# Designing a nanobody against a RapZ C-terminal domain

The target is a RapZ C-terminal domain-containing protein from a Chloroflexota bacterium.

Target sequence: MLLVVADIDRTAPRCAVSSFGYKHGPNSDADWVVDVRFLDNPFWVPELRPLTGLEEPVREFVMRQAAAGDFIQRLASLLGWTLQRGRDRGHNGLRVAVGCTGGRHRSVVMAEALAQQLRQQGIEVDLRHRDVERPDPR

Starting nanobody, numbered sequentially along the chain: EVKLVESGGGLVQPGGSLRLSCAASGSTLRILEMGWYRQTPGKQRDLVADINDEGRTAYGDSVKGRFTISRDNTKNTVYLQMNSLKPEDTAVYYCYGEYFGDLGYWGQGTQVTVSS

In silico complex, binder last:
Amino acid sequence: MLLVVADIDRTAPRCAVSSFGYKHGPNSDADWVVDVRFLDNPFWVPELRPLTGLEEPVREFVMRQAAAGDFIQRLASLLGWTLQRGRDRGHNGLRVAVGCTGGRHRSVVMAEALAQQLRQQGIEVDLRHRDVERPDPR
Amino acid sequence: EVKLVESGGGLVQPGGSLRLSCAASGSTLRILEMGWYRQTPGKQRDLVADINDEGRTAYGDSVKGRFTISRDNTKNTVYLQMNSLKPEDTAVYYCYGEYFGDLGYWGQGTQVTVSS
């Protein structure tokens, strides 16, 4: 007897993850807003200031901080649990916004890392970076 | 309630100087950074100068060498010394302050006008 994996009409849980900069205004469309300004800010490192969180030197700077990985692990676990509880009630998604000062470095790196961990849990993630392309006022 | 109050704006001739102050009141929380941004109508706020709690500074390219930011942590106050002012420096100058574990705050803005 082979177990048949039921092809039930179940939509995978979904999470919209965005990054933003607090100095560019609030993110009023999110269900959850999380602040990652507890992380050391790449802006104060001259070589990193003109870069974005989409680039490896900035990603390394942020992720080498132990709190970054810890925060993402805890947040992804909580979001996964929350999405499962909502699914039991017929709600199938959440909108999560990750904020830092300028929305170019820390929030971008952390939103990318969060999306990766959520996808590893089988969650569909729509990822957007609201402020990453805003001009750096050099 | 946290409140940021700017002062020191005004009208000045090209080549002149102004000193802006921004005092934070209503909180004993540690300020992580304070800074000055400026905005002309219809444009986004641009960094003028920023200073963190360790005394590191950052300047916008157009003001580097002419403007100096400093802070007095005992008064939770940041200053912007603006020298060699140009008509292009005309804008509303906003103080921004960021506290650990809290939202960032903006002042109401102070007008700086550089005109002959």

Every structure and outcome here comes from computer prediction, not from experiment.

## 1. Thr57→Ile and Tyr59→Phe

In the nanobody's CDR2, Thr57 grazes the target's Trp44 and Tyr59 grazes its Arg138. Predicted affinity is essentially unchanged, so the starting design remains the current lead. Ile57 still only brushes Trp44, and Phe59 brushes the target's Arg49. The binder's Ala58 gains packing against Trp44 while its Glu33 loses it, perhaps an even trade.

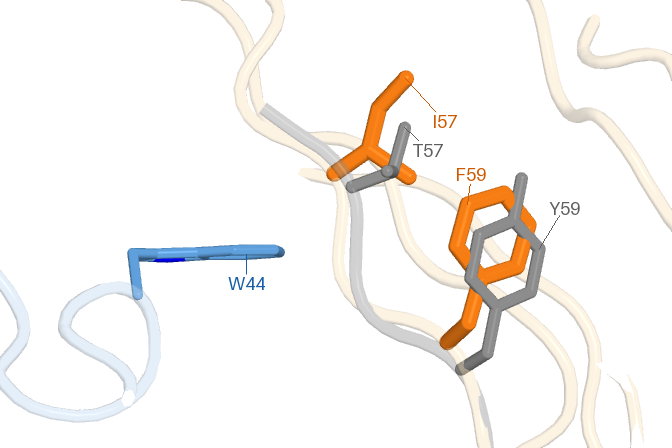
Thr57→Ile and Tyr59→Phe near Trp44, with old side chains in gray, new ones in orange and target residues in blue. Only one of the repeated predictions is pictured each time, with dashes for its possible hydrogen bonds; the text follows the consensus of the predictions, so the two can differ.

## 2. Arg56→Tyr and Phe100→Val

Arg56 in CDR2 packs against the target's Trp44, and Phe100 in CDR3 against its Phe38. The model sees little difference in binding, and the lead stays. Tyr56 hardly reaches Trp44, and Val100 has no consistent partner. The contacts don't explain why this costs so little.

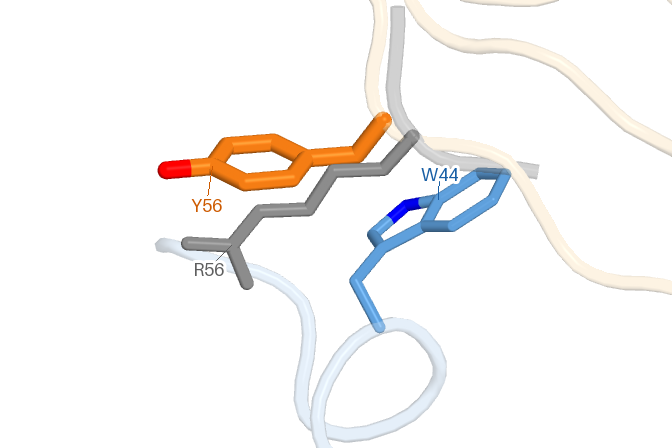
Arg56→Tyr beside the target's Trp44.

## 3. Asp102→Trp and Gly104→Ile

Both positions lie in CDR3 by the target's Arg37: Asp102 makes a backbone hydrogen bond to it, and Gly104 skims it. The pair is predicted to impair binding and is dropped. The model cannot place the variant with confidence. Either bulky side chain might crowd the loop.

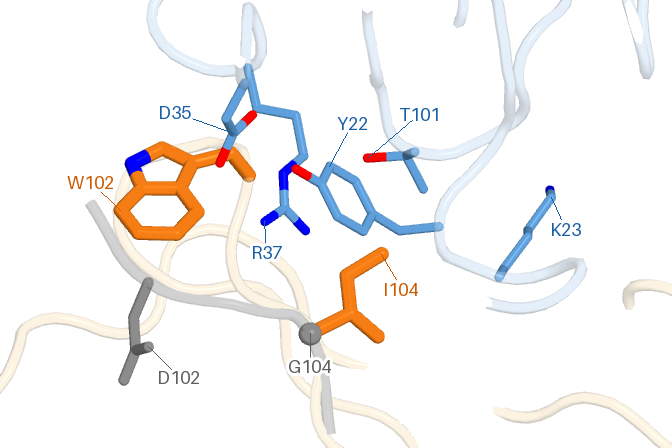
Asp102→Trp and Gly104→Ile on the lead's pose, with the target's Tyr22, Lys23, Asp35, Arg37 and Thr101.

## 4. Asp50→Asn and Gly104→Arg

Asp50 in CDR2 rests against the target's Trp44, while Gly104 sits at the edge of its Arg37. This variant is expected to be a weaker binder and is set aside. No reliable pose emerges. A positive charge near Arg37 could be repelled, though Asn50 may also contribute.

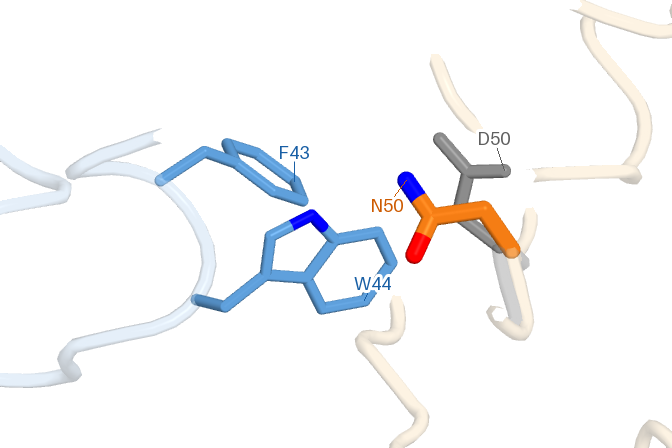
Asp50→Asn on the lead's pose, with the target's Phe43 and Trp44.

## 5. Thr57→Ile and Asp102→Trp

Thr57 lightly contacts the target's Trp44, and Asp102 has its backbone bond to Arg37. The result is a predicted loss, with no settled pose, and the lead holds. Ile57 was tolerated in variant 1, whereas Trp102 has now featured in two losses, making it the likelier cause.

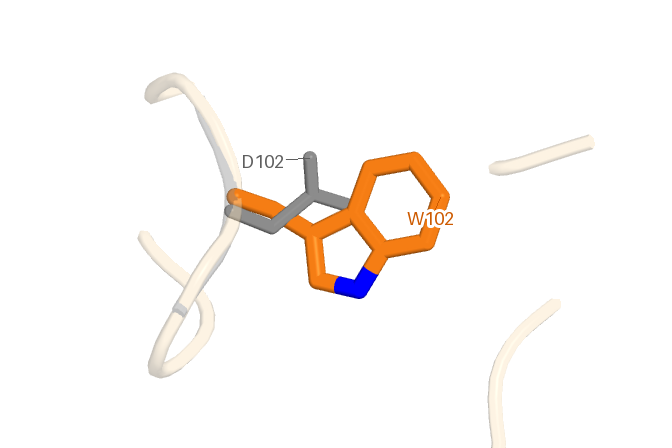
Asp102→Trp on the lead's pose, with no target residue close enough to draw.

## 6. Tyr59→Val and Glu98→Gln

Tyr59 skims the target's Arg138. Glu98 in CDR3 packs against and forms a salt bridge with the target's Arg37, and hydrogen-bonds to its Thr101. By the model, this variant is less likely to bind, so it is discarded. Its placement is uncertain. Glutamine keeps glutamate's shape but not its charge, so losing the salt bridge is a plausible cause.

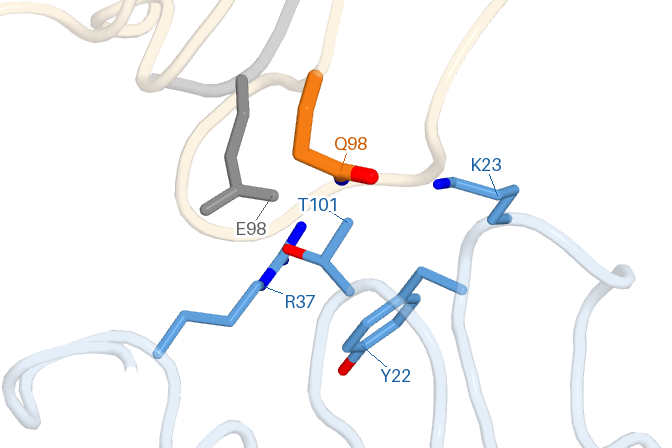
Glu98→Gln among the target's Tyr22, Lys23, Arg37 and Thr101.

## 7. Glu98→Leu and Gly104→Glu

Glu98 links to the target's Arg37 and Thr101, and Gly104 just reaches Arg37. Predicted affinity is lower, the pose is unresolved, and neither substitution is kept. Leucine can make neither of Glu98's polar bonds. Hydrophobic, positive and negative replacements for Gly104 have now all accompanied losses, so glycine's small size or flexibility may matter too.

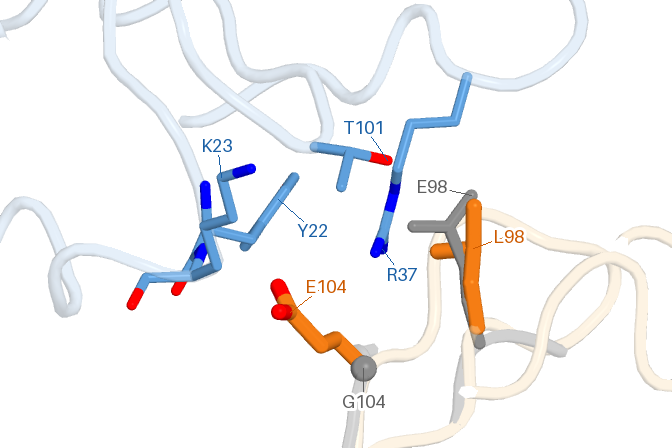
Glu98→Leu and Gly104→Glu on the lead's pose, with the target's Tyr22, Lys23, Arg37 and Thr101.

## 8. Asn52→Arg and Tyr59→Trp

In CDR2, Asn52 lies against the target's Trp44, and Tyr59 brushes its Arg138. These substitutions bring a predicted loss and are left behind. The model finds no convincing arrangement. Both side chains grow, and arginine may be too long for the space beside Trp44.

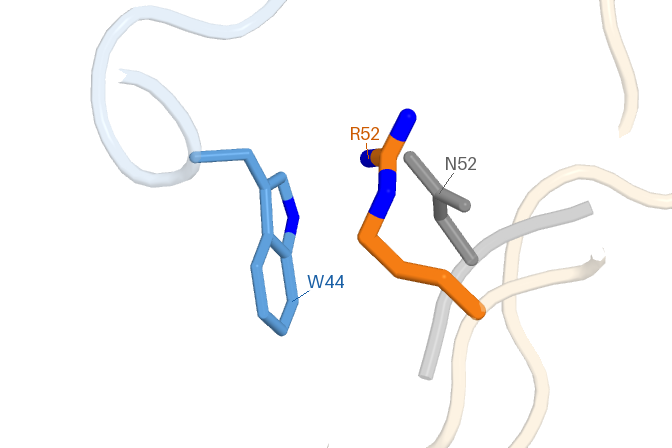
Asn52→Arg next to the target's Trp44.

## 9. Asn52→Asp and Leu103→Asp

Asn52 packs against the target's Trp44, and Leu103 in CDR3 against its Tyr22. The pair is predicted to improve binding, and this variant becomes the current lead.

Asp52 keeps the Trp44 contact, while Asp103 only grazes the target's Tyr22 and Pro26. Elsewhere, the binder's Ala58 gains packing on Trp44, its Tyr99 makes a backbone hydrogen bond to Arg37, and its Phe100 meets the target's Asp35. CDR3 may be seating better, and added negative charge may suit a site rich in arginine, but neither substitution can be credited alone.

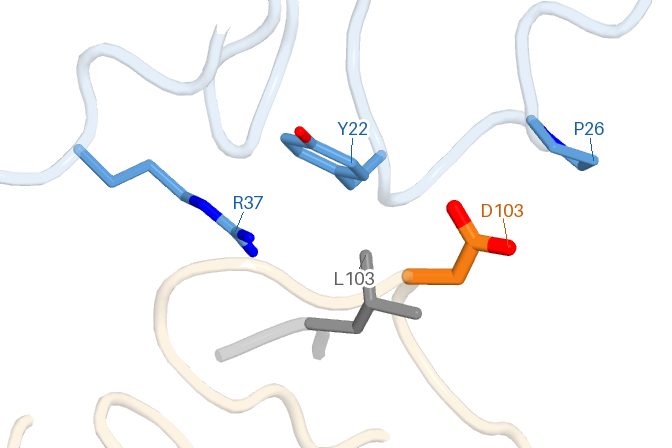
Leu103→Asp with the target's Tyr22, Pro26 and Arg37.

## 10. Tyr96→Met and Tyr99→Phe

Tyr96 in CDR3 packs against the target's Lys23 and hydrogen-bonds to its backbone. Tyr99 has the backbone bond to Arg37. Binding is predicted to weaken, so the lead is unchanged.

Met96 keeps the packing but lacks a hydroxyl for the hydrogen bond, and Phe99 only skims Arg37. The binder's Leu32 gains contact with Arg37, but its Tyr37 loses packing on Lys23, its Asp61 a backbone bond to Arg138, and its Phe100 packing on Asp35. The interface appears to loosen broadly.

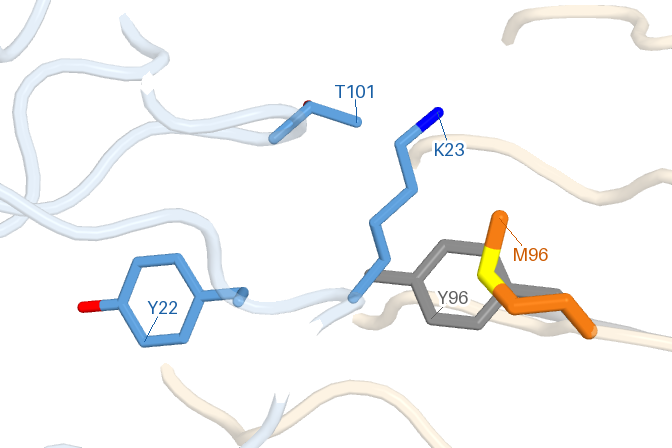
Tyr96→Met with the target's Tyr22, Lys23 and Thr101.

## 11. Asp50→Ala and Tyr99→Ile

Asp50 sits against the target's Trp44, and Tyr99 bonds through the backbone to its Arg37. This is a predicted gain, and both substitutions pass into the new lead.

Ala50 and Ile99 preserve those contacts, although the framework's Tyr37 and Trp106 stop packing against the target's Lys23. Contacts alone don't explain the gain. Possibly a small nonpolar group is easier to bury beside tryptophan than a charge, or isoleucine favors an extended CDR3 backbone.

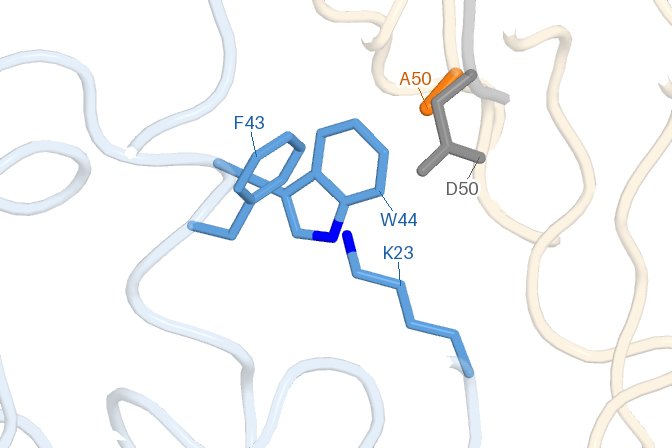
Asp50→Ala with the target's Lys23, Phe43 and Trp44.

## 12. Thr57→Trp and Tyr96→Val

Thr57 is at the margin of the target's Trp44, and Tyr96 leans on its Lys23. Predicted affinity is much lower, and the variant is rejected. It has no dependable pose. Valine may be too short to support Lys23, though the bulk of Trp57 could also interfere.

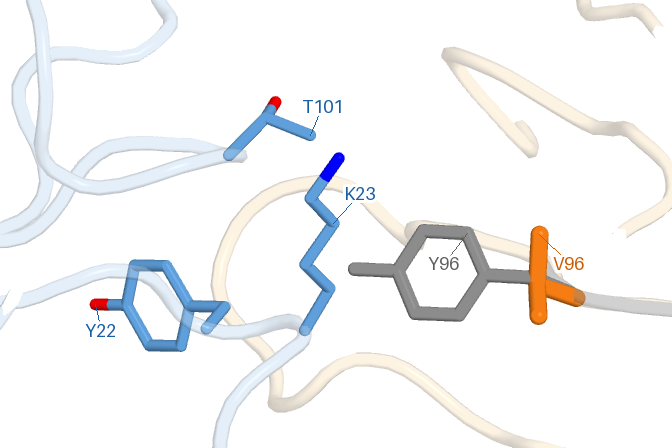
Tyr96→Val on the lead's pose, with the target's Tyr22, Lys23 and Thr101.

## 13. Asp52→Gln and Thr57→Val

Asp52 packs against the target's Trp44, which Thr57 only grazes. The model rates this variant far less likely to bind and cannot position it reliably, so the lead stands. Valine is about threonine's size, which points toward the longer Gln52, echoing Arg52 in variant 8.

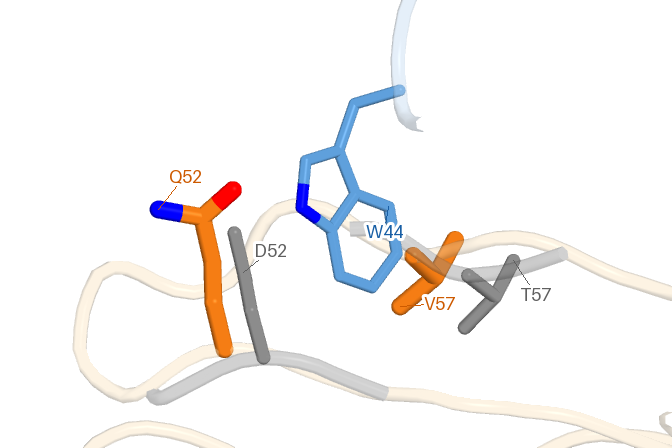
Asp52→Gln and Thr57→Val around the target's Trp44.

## 14. Arg56→Phe and Tyr96→Ala

In the current lead, Arg56 forms a salt bridge with the target's Asp40 and packs against its Trp44. Tyr96 rests on the target's Lys23. A large predicted loss follows, without a clear pose, and the pair is dropped. Phenylalanine cannot make the salt bridge, but an aromatic at 56 was tolerated in variant 2, so removing Tyr96's ring may matter more.

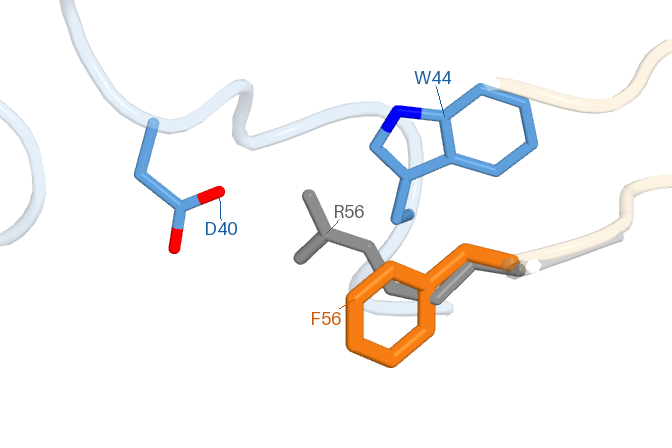
Arg56→Phe on the lead's pose, with the target's Asp40 and Trp44.

## 15. Ala50→Asp and Asp52→Phe

Both old residues lie against the target's Trp44. This variant is expected to be a much weaker binder and is not kept. Its binding mode is undetermined. Asp50 was compatible with a defined pose in earlier leads, so the likelier problem is Phe52, another large side chain where only short ones have fared well.

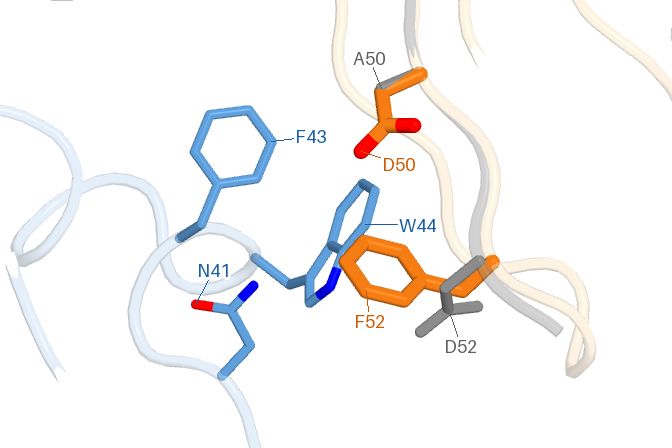
Ala50→Asp and Asp52→Phe on the lead's pose, with the target's Asn41, Phe43 and Trp44.

## 16. Glu54→Lys and Asp102→Gln

Glu54 in CDR2 has no lasting contact with the target, and Asp102 makes its backbone bond to the target's Arg37. Predicted affinity is higher, and this variant takes over as the current lead. Lys54 likewise has no steady partner, and Gln102 keeps the bond. The contacts offer no explanation, though both substitutions make the nanobody less negative.

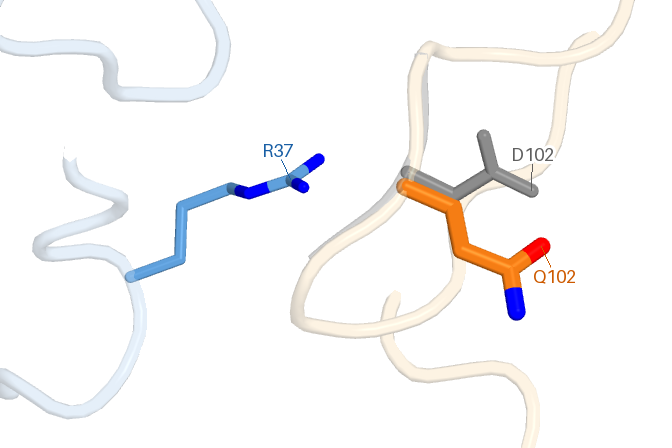
Asp102→Gln beside the target's Arg37.

## 17. Ile51→Val and Gly101→Ser

Ile51 in CDR2 brushes the target's Trp44, and Gly101 in CDR3 makes a backbone hydrogen bond to its Asp35. The pair is predicted to impair binding severely, and the lead is retained.

Both contacts survive, yet the binder's Glu33 loses its hydrogen bonds to the target's Asn41 and Trp44, and its Tyr96 loses the bond to Lys23's backbone. Serine may restrict a turn that needs glycine, or valine may alter the packing beneath CDR2.

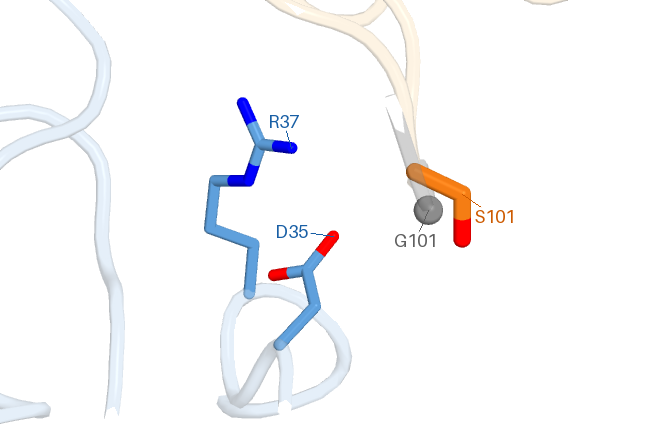
Gly101→Ser with the target's Asp35 and Arg37.

## 18. Tyr96→Leu and Gly101→Lys

Tyr96 packs against the target's Lys23 and bonds to its backbone, while Gly101 bonds to its Asp35. The outcome is a large predicted loss, and neither substitution is adopted.

Leu96 keeps only the packing. Lys101 merely grazes Asp35 and Arg37, and the neighboring Phe100 loses its packing on the target's Asp35, Arg37 and Phe38. A side chain at 101 may push this turn out of place.

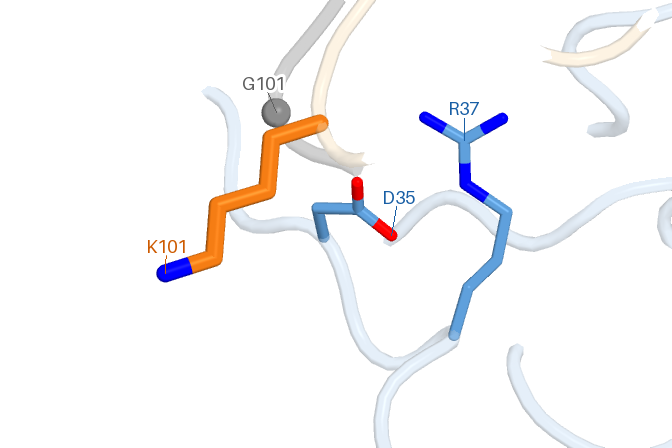
Gly101→Lys with the target's Asp35 and Arg37.

## What this target wants

The best design is variant 16, carrying Asp50→Ala, Asn52→Asp, Glu54→Lys, Tyr99→Ile, Asp102→Gln and Leu103→Asp. It is expected to be a much stronger binder than the starting nanobody, though its predicted interface is only moderately confident.

Final sequence: EVKLVESGGGLVQPGGSLRLSCAASGSTLRILEMGWYRQTPGKQRDLVAAIDDKGRTAYGDSVKGRFTISRDNTKNTVYLQMNSLKPEDTAVYYCYGEIFGQDGYWGQGTQVTVSS

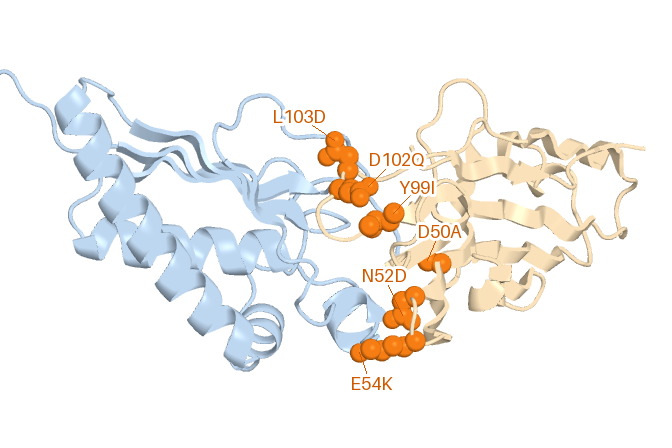
The final complex, with the target in pale blue, the binder in pale orange and side chains that differ from the start as orange spheres.

Substitutions always came in pairs, so preferences at single positions are inferences.

Around the target's Trp44, the predictions favor compact binder side chains: Ala50, Asp52 and Ala58, the last also meeting the target's Phe43. The binder's Glu33 hydrogen-bonds to Trp44 and Asn41, and its Arg56 covers Trp44 while pairing with Asp40.

Along the target's Asp35, Arg37 and Phe38, they favor a close-lying CDR3. Acidic Glu98 engages the target's Arg37 and Thr101, Phe100 supplies packing, and Ile99, Gly101 and Gln102 make backbone hydrogen bonds. At the target's Lys23, they favor the ring and hydroxyl of Tyr96, supported by a hydrogen bond from the framework's Tyr37.

The predictions argue against long or bulky residues at binder position 52, tryptophan at 102, removing the charge at 98, and replacing Tyr96, Gly101 or Gly104.